The surface covered by the starting binder was an exposed, largely hydrophobic strand edge on precorrin-2 dehydrogenase from Pseudomonadota. The binder, a 76-residue miniprotein, laid its second strand alongside that edge. All structures were computed, and each effect on binding was a prediction drawn from the modelled interface, not a measurement.

Target sequence: MDHLPIFCQLRDRDCLIVGGGDVAERKARLLLEAGARLTVNALTFIPQFTVWANEGMLTLVEGPFDETLLDSCWLAIAGRSQPLTTIPSGDRSH

Starting binder: SNIYHVIVREKPKGLQLILFADDDVTVGLDAERRELTIDFPEASDREIEVILPNGERVVVRGDKAGARTIKVPPAQ

Backbone model:
């Protein structure tokens, strides 16, 4: 993990995670260790996220995916079939 | 399917990285060198589709452990 270039460049950068489960938690831990300004958007959150939010370490946005959050981040990580922003590219679709 | 998507967009603030993954594949972006790295911890049948700022799509297969580096072209 500490070997990736992005890890060294994430300090004070705005990052978004979409998802509130165990996979999202592991990604969040790495981003927080890198010093990122982290927002996490999910319908529900496992307890660790509440702990981090109460300590002021990240921001939680409870609810369905809010695409406007992409406008203010350098990095976004989404699990599962996150929908609308995922497939458009290249003017071609399947 | 085991296909993930990695999208790199050109934004006014610089490169944006969007990851759609349920697994622990490690992805890094070096904005200065414009290099995307995808590191597979072990061999699998996983495939990652990378969408680049110019609309190009690259499929990266995780059939071998290790890192893969992709140059990020400018948007068109």
């Amino acid at each position: 993990m500490d070997h990736l270039p992005i890890f060294c460049q994430l300090r004070d950068r705005d990052c978004l995670i979409v998802g509130g489960g165990d996979v999202a938690e592991r990604k969040a831990r790495l981003l927080l260790e890198a010093g990122a300004r982290l927002t996490v958007n999910a319908l529900t959150f496992i307890p660790q996220f509440t702990v981090w939010a109460n300590e002021g370490m990240l921001t939680l946005v409870e609810g369905p995916f809010d695409e406007t959050l992409l406008d203010s981040c350098w990095l976004a990580i989404a699990g599962r079939s996150q929908p609308l922003t995922t497939i458009p590219s290249g003017d071609r679709s399947h | 399917s085991n296909i993930y998507h990695v999208i790199v967009r050109e934004k006014p603030k610089g490169l944006q990285l969007i990851l759609f993954a349920d697994d622990d594949v490690t992805v890094g972006l070096d904005a200065e060198r414009r290099e995307l790295t995808i590191d597979f911890p072990e061999a699998s049948d996983r495939e990652i589709e990378v969408i680049l700022p110019n609309g190009e799509r690259v499929v990266v297969r995780g059939d071998k452990a290790g890192a893969r580096t992709i140059k990020v072209p400018p948007a068109q």

Binder Leu17, Leu19 and Ala21 formed backbone hydrogen bonds with target Trp74, Ala76 and Ala78. Every mutation was made in the binder, on the current lead, initially this starting design.

The first mutant had serine in place of Asp23, which grazed target Val23 and Lys27, and threonine in place of Asp24, which had no steady contact. These loop mutations seemed not to matter for predicted binding, and the lead stayed. The pose shifted and binder Ile18 reached target Leu70, but Ser23 only grazed target Lys27. Neither acid appeared essential at this stage.

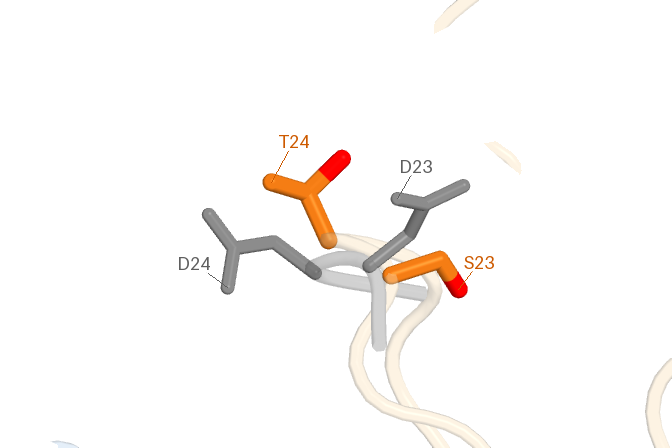
Serine for Asp23 and threonine for Asp24, with the old binder laid onto the new pose and no target residue near enough to draw; close-ups show old side chains gray, new ones orange and target residues blue. Only one of the repeated predictions is pictured each time, with dashes for its possible hydrogen bonds; some don't hold up in repeat predictions, and the text doesn't count them.

Next came tyrosine in place of Leu29, a third-strand residue resting on target Ile6. Under this mutation, predicted binding was worse, and no reliable pose emerged. A larger ring with a polar tip may have fitted poorly against that aliphatic side chain.

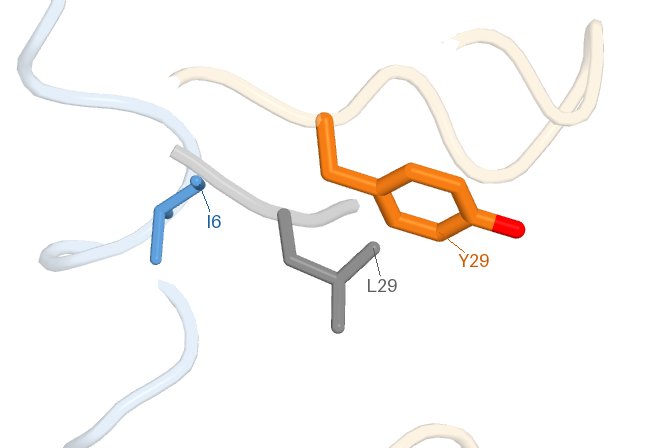
Tyrosine for Leu29, with target Ile6.

Methionine in place of Lys13, which lay against target Trp74, came with valine in place of Gly14, which brushed the same ring. Here the pair sharply lowered predicted binding and left the pose uncertain. The loop may have needed glycine's flexibility, although the lysine's loss could also have been responsible.

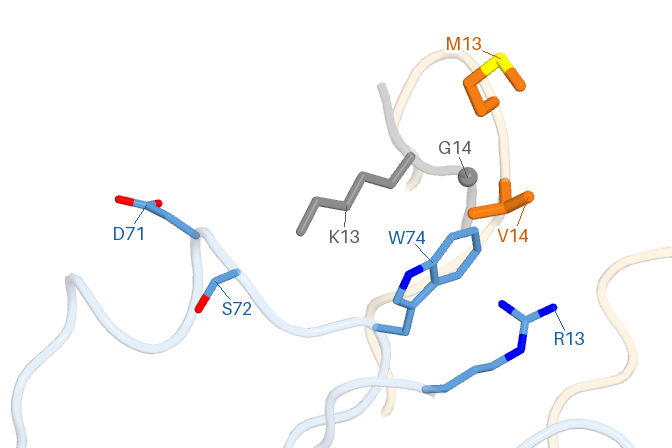
Methionine for Lys13 and valine for Gly14, laid onto the earlier pose, with target Arg13, Asp71, Ser72 and Trp74.

One mutant combined glutamate in place of Lys11, histidine in place of Lys13, leucine in place of Ile18 and alanine in place of Arg57. Lys13 and Ile18 had rested on target Trp74 and Ala76, respectively; Lys11 had grazed target Leu70 and Asp71, and Arg57 target Ser89. For this variant, predicted binding strength shrank, with no dependable pose. Putting an acid near target Asp71 was one possible cause among several.

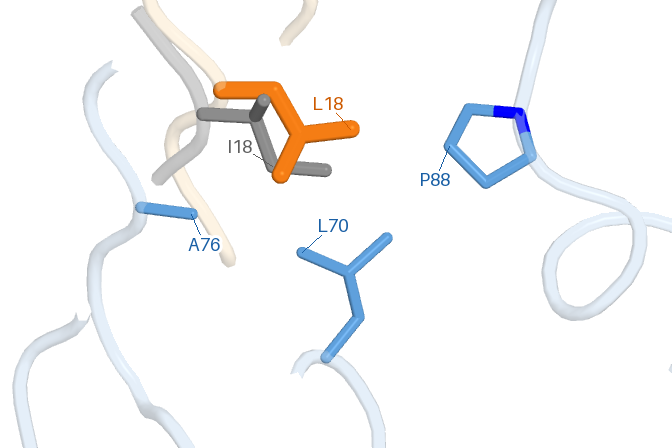
Leucine for Ile18, with target Leu70, Ala76 and Pro88.

The third strand received methionine in place of Thr26, which skimmed target Leu4, and phenylalanine in place of Asp30, which had no lasting contact. With these, the binder likely ranked below the current lead. It could not be placed confidently, and the sparse original contacts did not explain the loss.

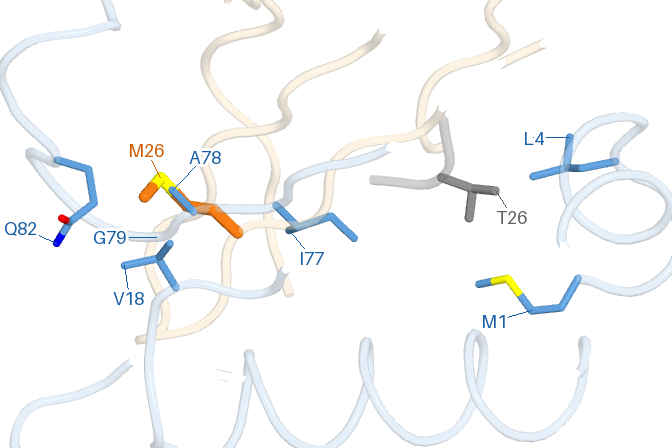
Methionine for Thr26, laid onto the earlier pose, with target residues including Leu4, Ile77 and Ala78.

Methionine in place of Gln16 and glutamate in place of Leu17 accompanied histidine in place of Ile51 and tyrosine in place of Gly55. Gln16 had hydrogen-bonded to the backbone of target Leu70 and Cys73 and leaned on target Trp74. Leu17 had covered target Ile6 and Leu75, Ile51 had met target Ser89, and Gly55 had no steady partner. The set seemed to hurt predicted binding badly, leaving no credible pose. Methionine cannot reproduce the amide's bonds, and a charge on the hydrophobic edge was probably costly.

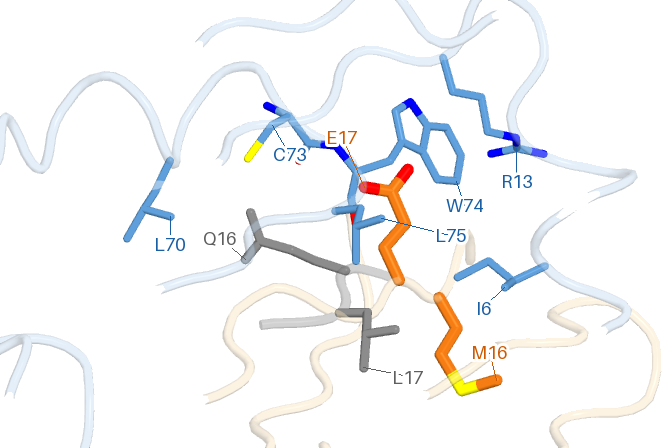
Glutamate for Leu17 and methionine for Gln16, laid onto the earlier pose, with target residues including Ile6, Leu70, Cys73 and Leu75.

Proline in place of Ile3, a loop residue without steady contact, was paired with glutamine in place of Phe20, which sat on target Ala78. Under these mutations, predicted binding was far better, and the mutant became the lead. Gln20 lay against target Pro83 and hydrogen-bonded to the backbone of target Leu84, while Pro3 only brushed target Arg80. Binder Ile18 gained target Leu84, and binder Asp22 formed a salt bridge with target Arg80. The amide plausibly secured this target loop as a phenyl ring could not, though its effect was not separated from the proline's.

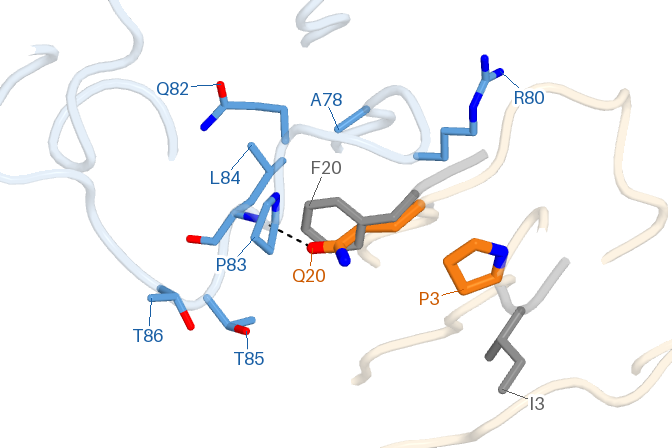
Glutamine for Phe20 and proline for Ile3, with target residues including Ala78, Arg80, Pro83 and Leu84.

Threonine in place of Ile18, now against target Leu84, came with threonine in place of Leu29, now just touching target Phe7. Here predicted binding fell steeply, and the pose was unresolved. Smaller, more polar side chains probably weakened packing against the target or within the binder.

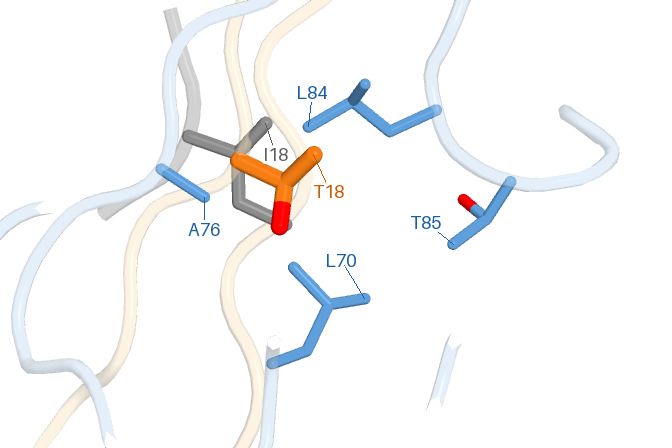
Threonine for Ile18, with target Leu70, Ala76, Leu84 and Thr85.

The next mutant carried glutamate in place of Gln16, still bonded to the backbone of target Leu70 and Cys73, and serine in place of Asp24, now salt-bridged to target Arg26. For this variant, expected binding strength shrank greatly, with no trustworthy pose. Glutamate cannot donate hydrogen bonds to backbone carbonyls and serine cannot form a salt bridge, so either could have contributed.

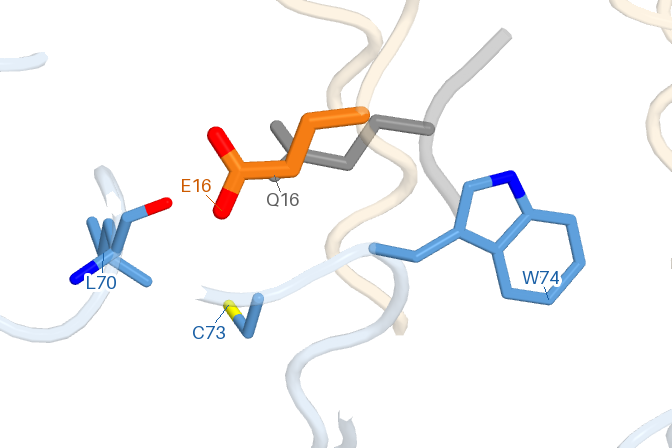
Glutamate for Gln16, with target Leu70, Cys73 and Trp74.

Leucine in place of Gly28 altered a third-strand position that lightly touched target Ile6 and Phe7. With it, the binder likely ranked below the current lead. Leu28 made no steady target contact, suggesting that added bulk hindered a close approach.

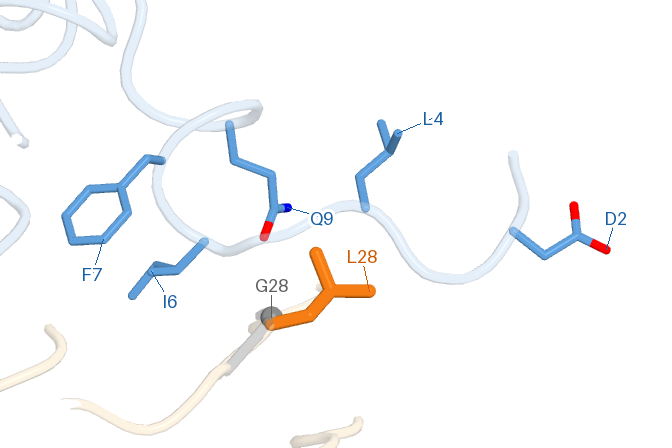
Leucine for Gly28, with target residues including Ile6 and Phe7.

Arginine in place of Lys11, valine in place of Gln16, alanine in place of Leu19 and isoleucine in place of Gly28 came together. Lys11 had formed a salt bridge with target Asp71, Leu19 had covered target Ile6, Leu75 and Ile77, and Gln16 and Gly28 had the contacts just described. The combination seemed to hurt predicted binding severely and yielded no reliable pose. Alanine probably left a hydrophobic gap, compounded by the lost amide and the bulk at position 28.

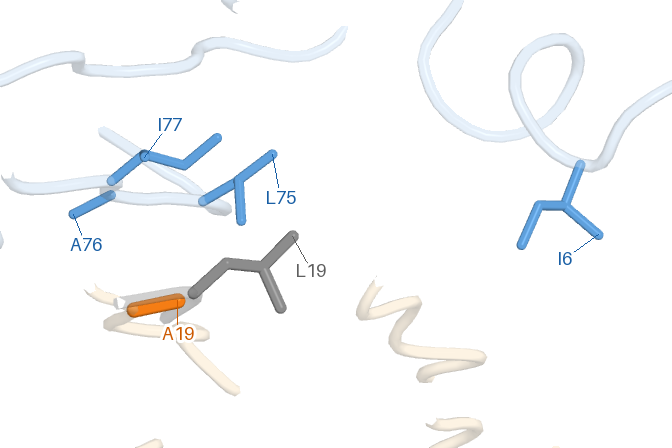
Alanine for Leu19, with target Ile6, Leu75, Ala76 and Ile77.

Leucine in place of Ile18, which rested on target Leu84, was then tested alone. Under this mutation, predicted binding was better, and it was carried forward. Leu18 reached target Leu70 and Thr85 as well as Leu84, and binder Gln20 also settled against target Leu84. Branching farther from the backbone apparently suited this patch. The earlier loss involving Leu18 may have reflected its companion mutations or the different lead.

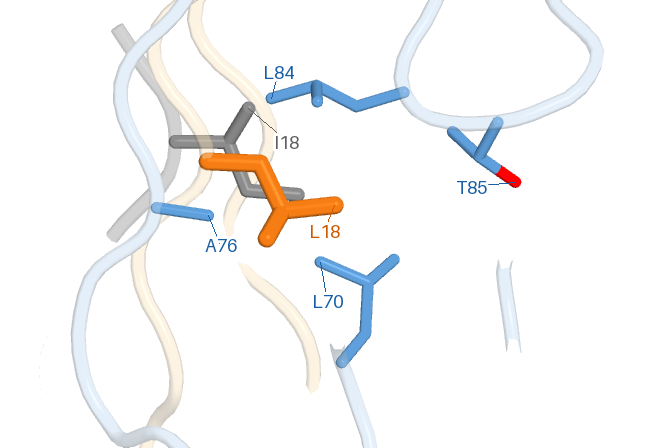
Leucine for Ile18, with target Leu70, Ala76, Leu84 and Thr85.

Another mutant had valine in place of Thr26, arginine in place of Leu29, valine in place of Ile51 and glutamate in place of Arg61. Thr26 had lain on target Pro5 and Phe7, Leu29 had grazed target Cys8, Ile51 had rested on target Ile87, and Arg61 had no steady partner. Here the set greatly lowered predicted binding. Val26 kept its contacts and Glu61 made none, but Arg29 lay on target Trp74 and Val51 scarcely reached target Ile87. The charge at position 29 or thinner packing at 51 may have been to blame.

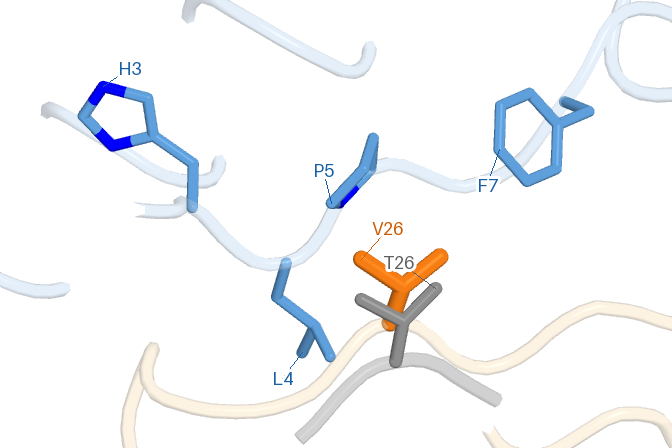
Valine for Thr26, with target His3, Leu4, Pro5 and Phe7.

Asparagine in place of Arg9, which skimmed target Leu70 and Thr85, came with methionine in place of Leu15, which skimmed target Trp74. For this variant, predicted binding strength shrank. Met15 made a backbone hydrogen bond to target Trp74, but Asn9 had no steady contact. Binder His5, Leu18 and Arg57 lost target Ile87, Leu70 and Pro88, respectively, suggesting a wider loosening.

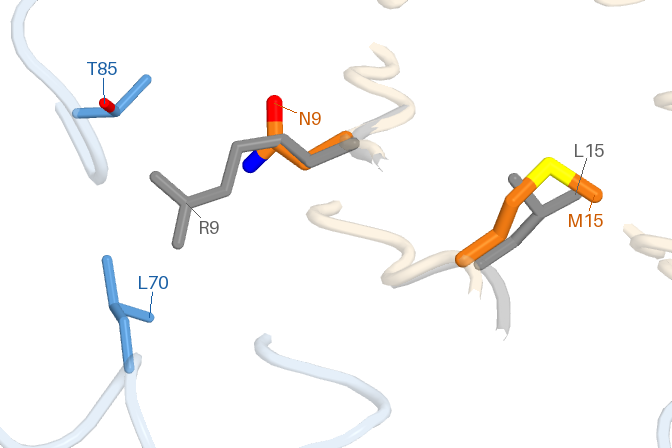
Methionine for Leu15 and asparagine for Arg9, with target Leu70 and Thr85.

Glycine in place of Ala21 changed a residue paired through its backbone with target Ala78. With it, the binder likely ranked alongside the current lead, which was retained. The pairing survived, although binder Tyr4 lost target Arg80 and binder Gln20 lost its packing on target Leu84. The methyl group seemed dispensable.

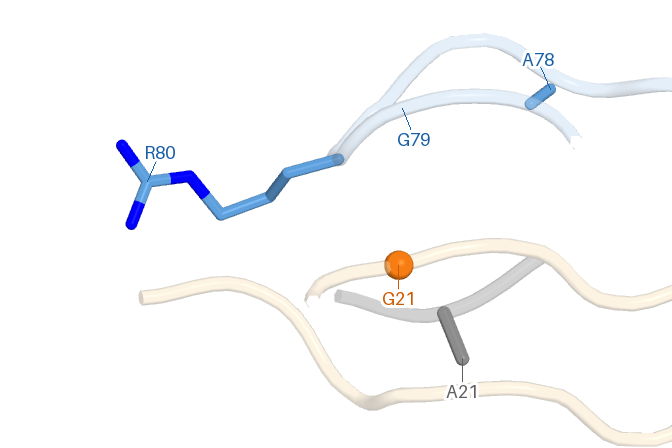
Glycine for Ala21, with target Ala78, Gly79 and Arg80.

Two loops received asparagine in place of Tyr4, which lay on target Arg80, and glutamate in place of Arg46, which had no steady contact. The pair seemed to help predicted binding and was kept. Asn4 only grazed target Arg80, which gained a hydrogen bond with the backbone of binder Asn2, while binder Leu18 and Ile51 lost target Leu70 and Ile87. Glu46 made no steady contact, but the charge reversal may have favored approach to target Arg80.

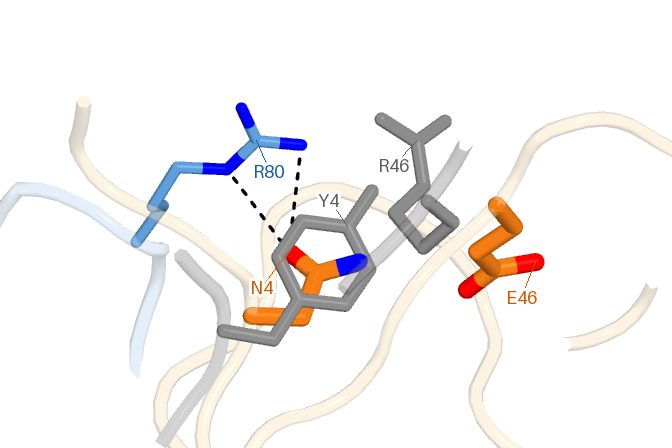
Asparagine for Tyr4 and glutamate for Arg46, with target Arg80.

Histidine in place of Gln20 removed the amide that lay against target Pro83 and Leu84 and bonded to the latter's backbone. Under this mutation, predicted binding was far worse. His20 instead met target Ala78, Arg80 and Ile87 and bonded to the backbone of target Gly79, Arg80 and Gln82. These contacts apparently could not replace the hold on target Leu84, which phenylalanine had also lacked.

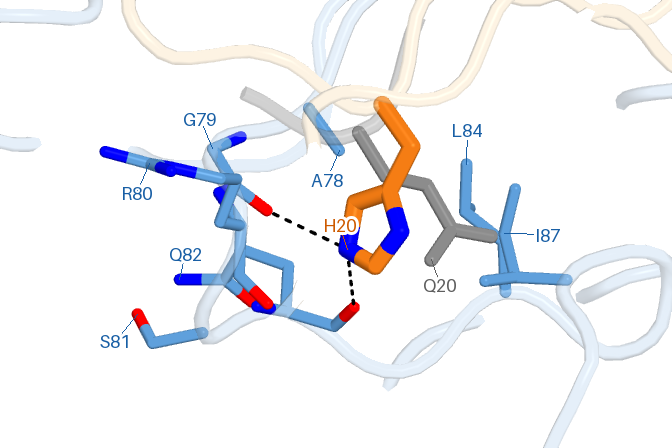
Histidine for Gln20, with target residues including Ala78, Gly79, Arg80, Gln82 and Leu84.

Serine in place of Asp23, which grazed target Lys27, returned alongside aspartate in place of Pro41, which had no steady contact. Here the pair lowered predicted binding. Neither position's contacts changed, and binder Leu18 regained target Leu70, so contacts did not explain the result. Since Ser23 had been tolerated earlier, losing the proline's rigidity was a possible cause.

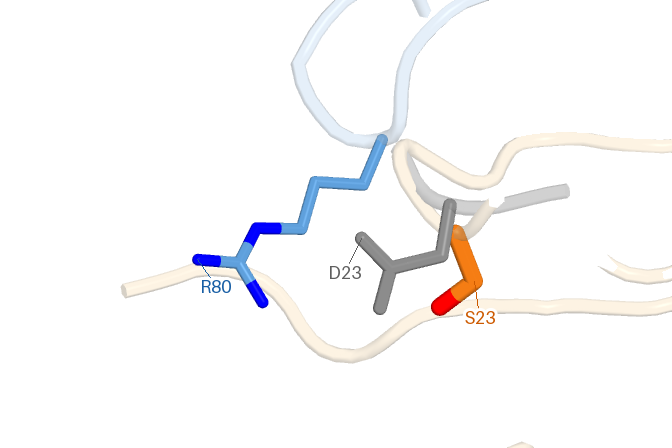
Serine for Asp23, with target Arg80.

Arginine in place of His5, phenylalanine in place of Leu17, isoleucine in place of Ala21 and valine in place of Ile48 were combined. His5 had rested on target Ile87 and Leu17 on target Leu75; Ala21 had bonded through its backbone to target Lys27 and Ala78, and Ile48 had no steady partner. For this variant, predicted binding strength grew, making it the lead. Arg5 kept target Ile87, Phe17 lay against target Trp74, Ile21 kept only target Ala78, and Val48 made no steady contact. Binder Leu18 regained target Leu70, and binder Asp23 formed a salt bridge with target Arg26. Aromatic packing on an intact strand pairing may have helped, but no mutation was isolated.

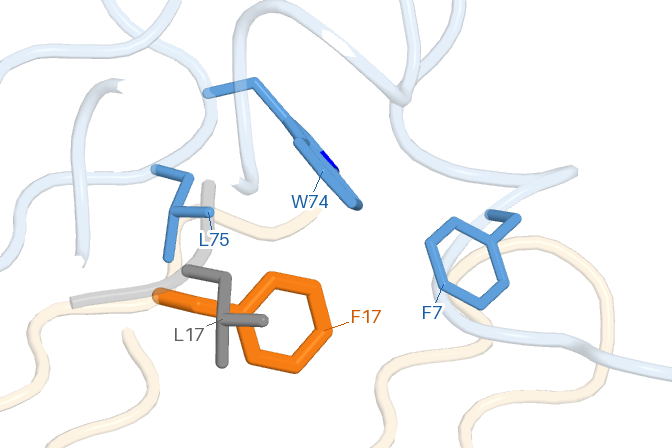
Phenylalanine for Leu17, with target Phe7, Trp74 and Leu75.

That mutant was the best overall, with a confidently modelled interface and far better predicted binding than the start. It carried Pro3, Asn4, Arg5, Phe17, Leu18, Gln20, Ile21, Glu46 and Val48.

Final binder: SNPNRVIVREKPKGLQFLLQIDDDVTVGLDAERRELTIDFPEASDEEVEVILPNGERVVVRGDKAGARTIKVPPAQ

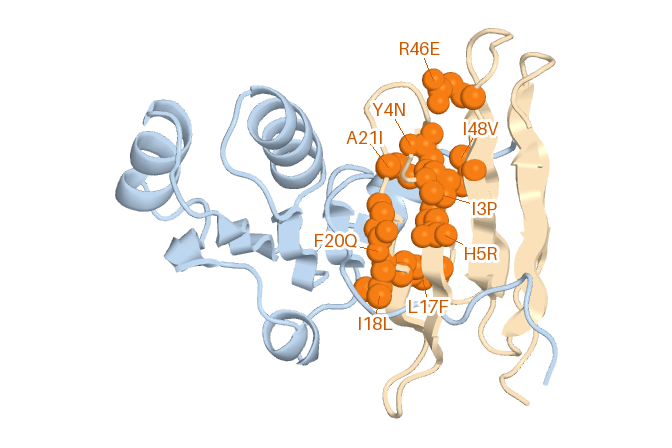
The final complex, with the target pale blue, the binder pale orange and side chains differing from the start as orange spheres.

The predictions favored a binder strand paired with target Trp74, Ala76 and Ala78 through positions 17, 19 and 21. Along it, they favored a hydrophobic residue at 17, leucine at 18 against target Leu70 and Leu84, and leucine at 19 over target Leu75 and Ile77. Glutamines at 16 and 20 suited the exposed target backbone at Leu70 and Cys73 and at Leu84, respectively. Single mutations supported Leu18 and Gln20 most directly, while position 21 tolerated varied sizes.

Around that strand, the best model placed binder Asp22 and Glu46 against target Arg80, binder Asp23 against target Arg26, binder Leu29 on target Trp74 and Leu75, and binder Arg5, Ile7 and Ile51 on target Ile87. The predictions disfavored histidine at binder position 20, bulk at 28 and tyrosine at 29. Less certainly, because the evidence came from combined mutations, they argued against replacing the binder's Gln16 or Lys13, putting charge at 17 or 29, and shrinking 18 or 19.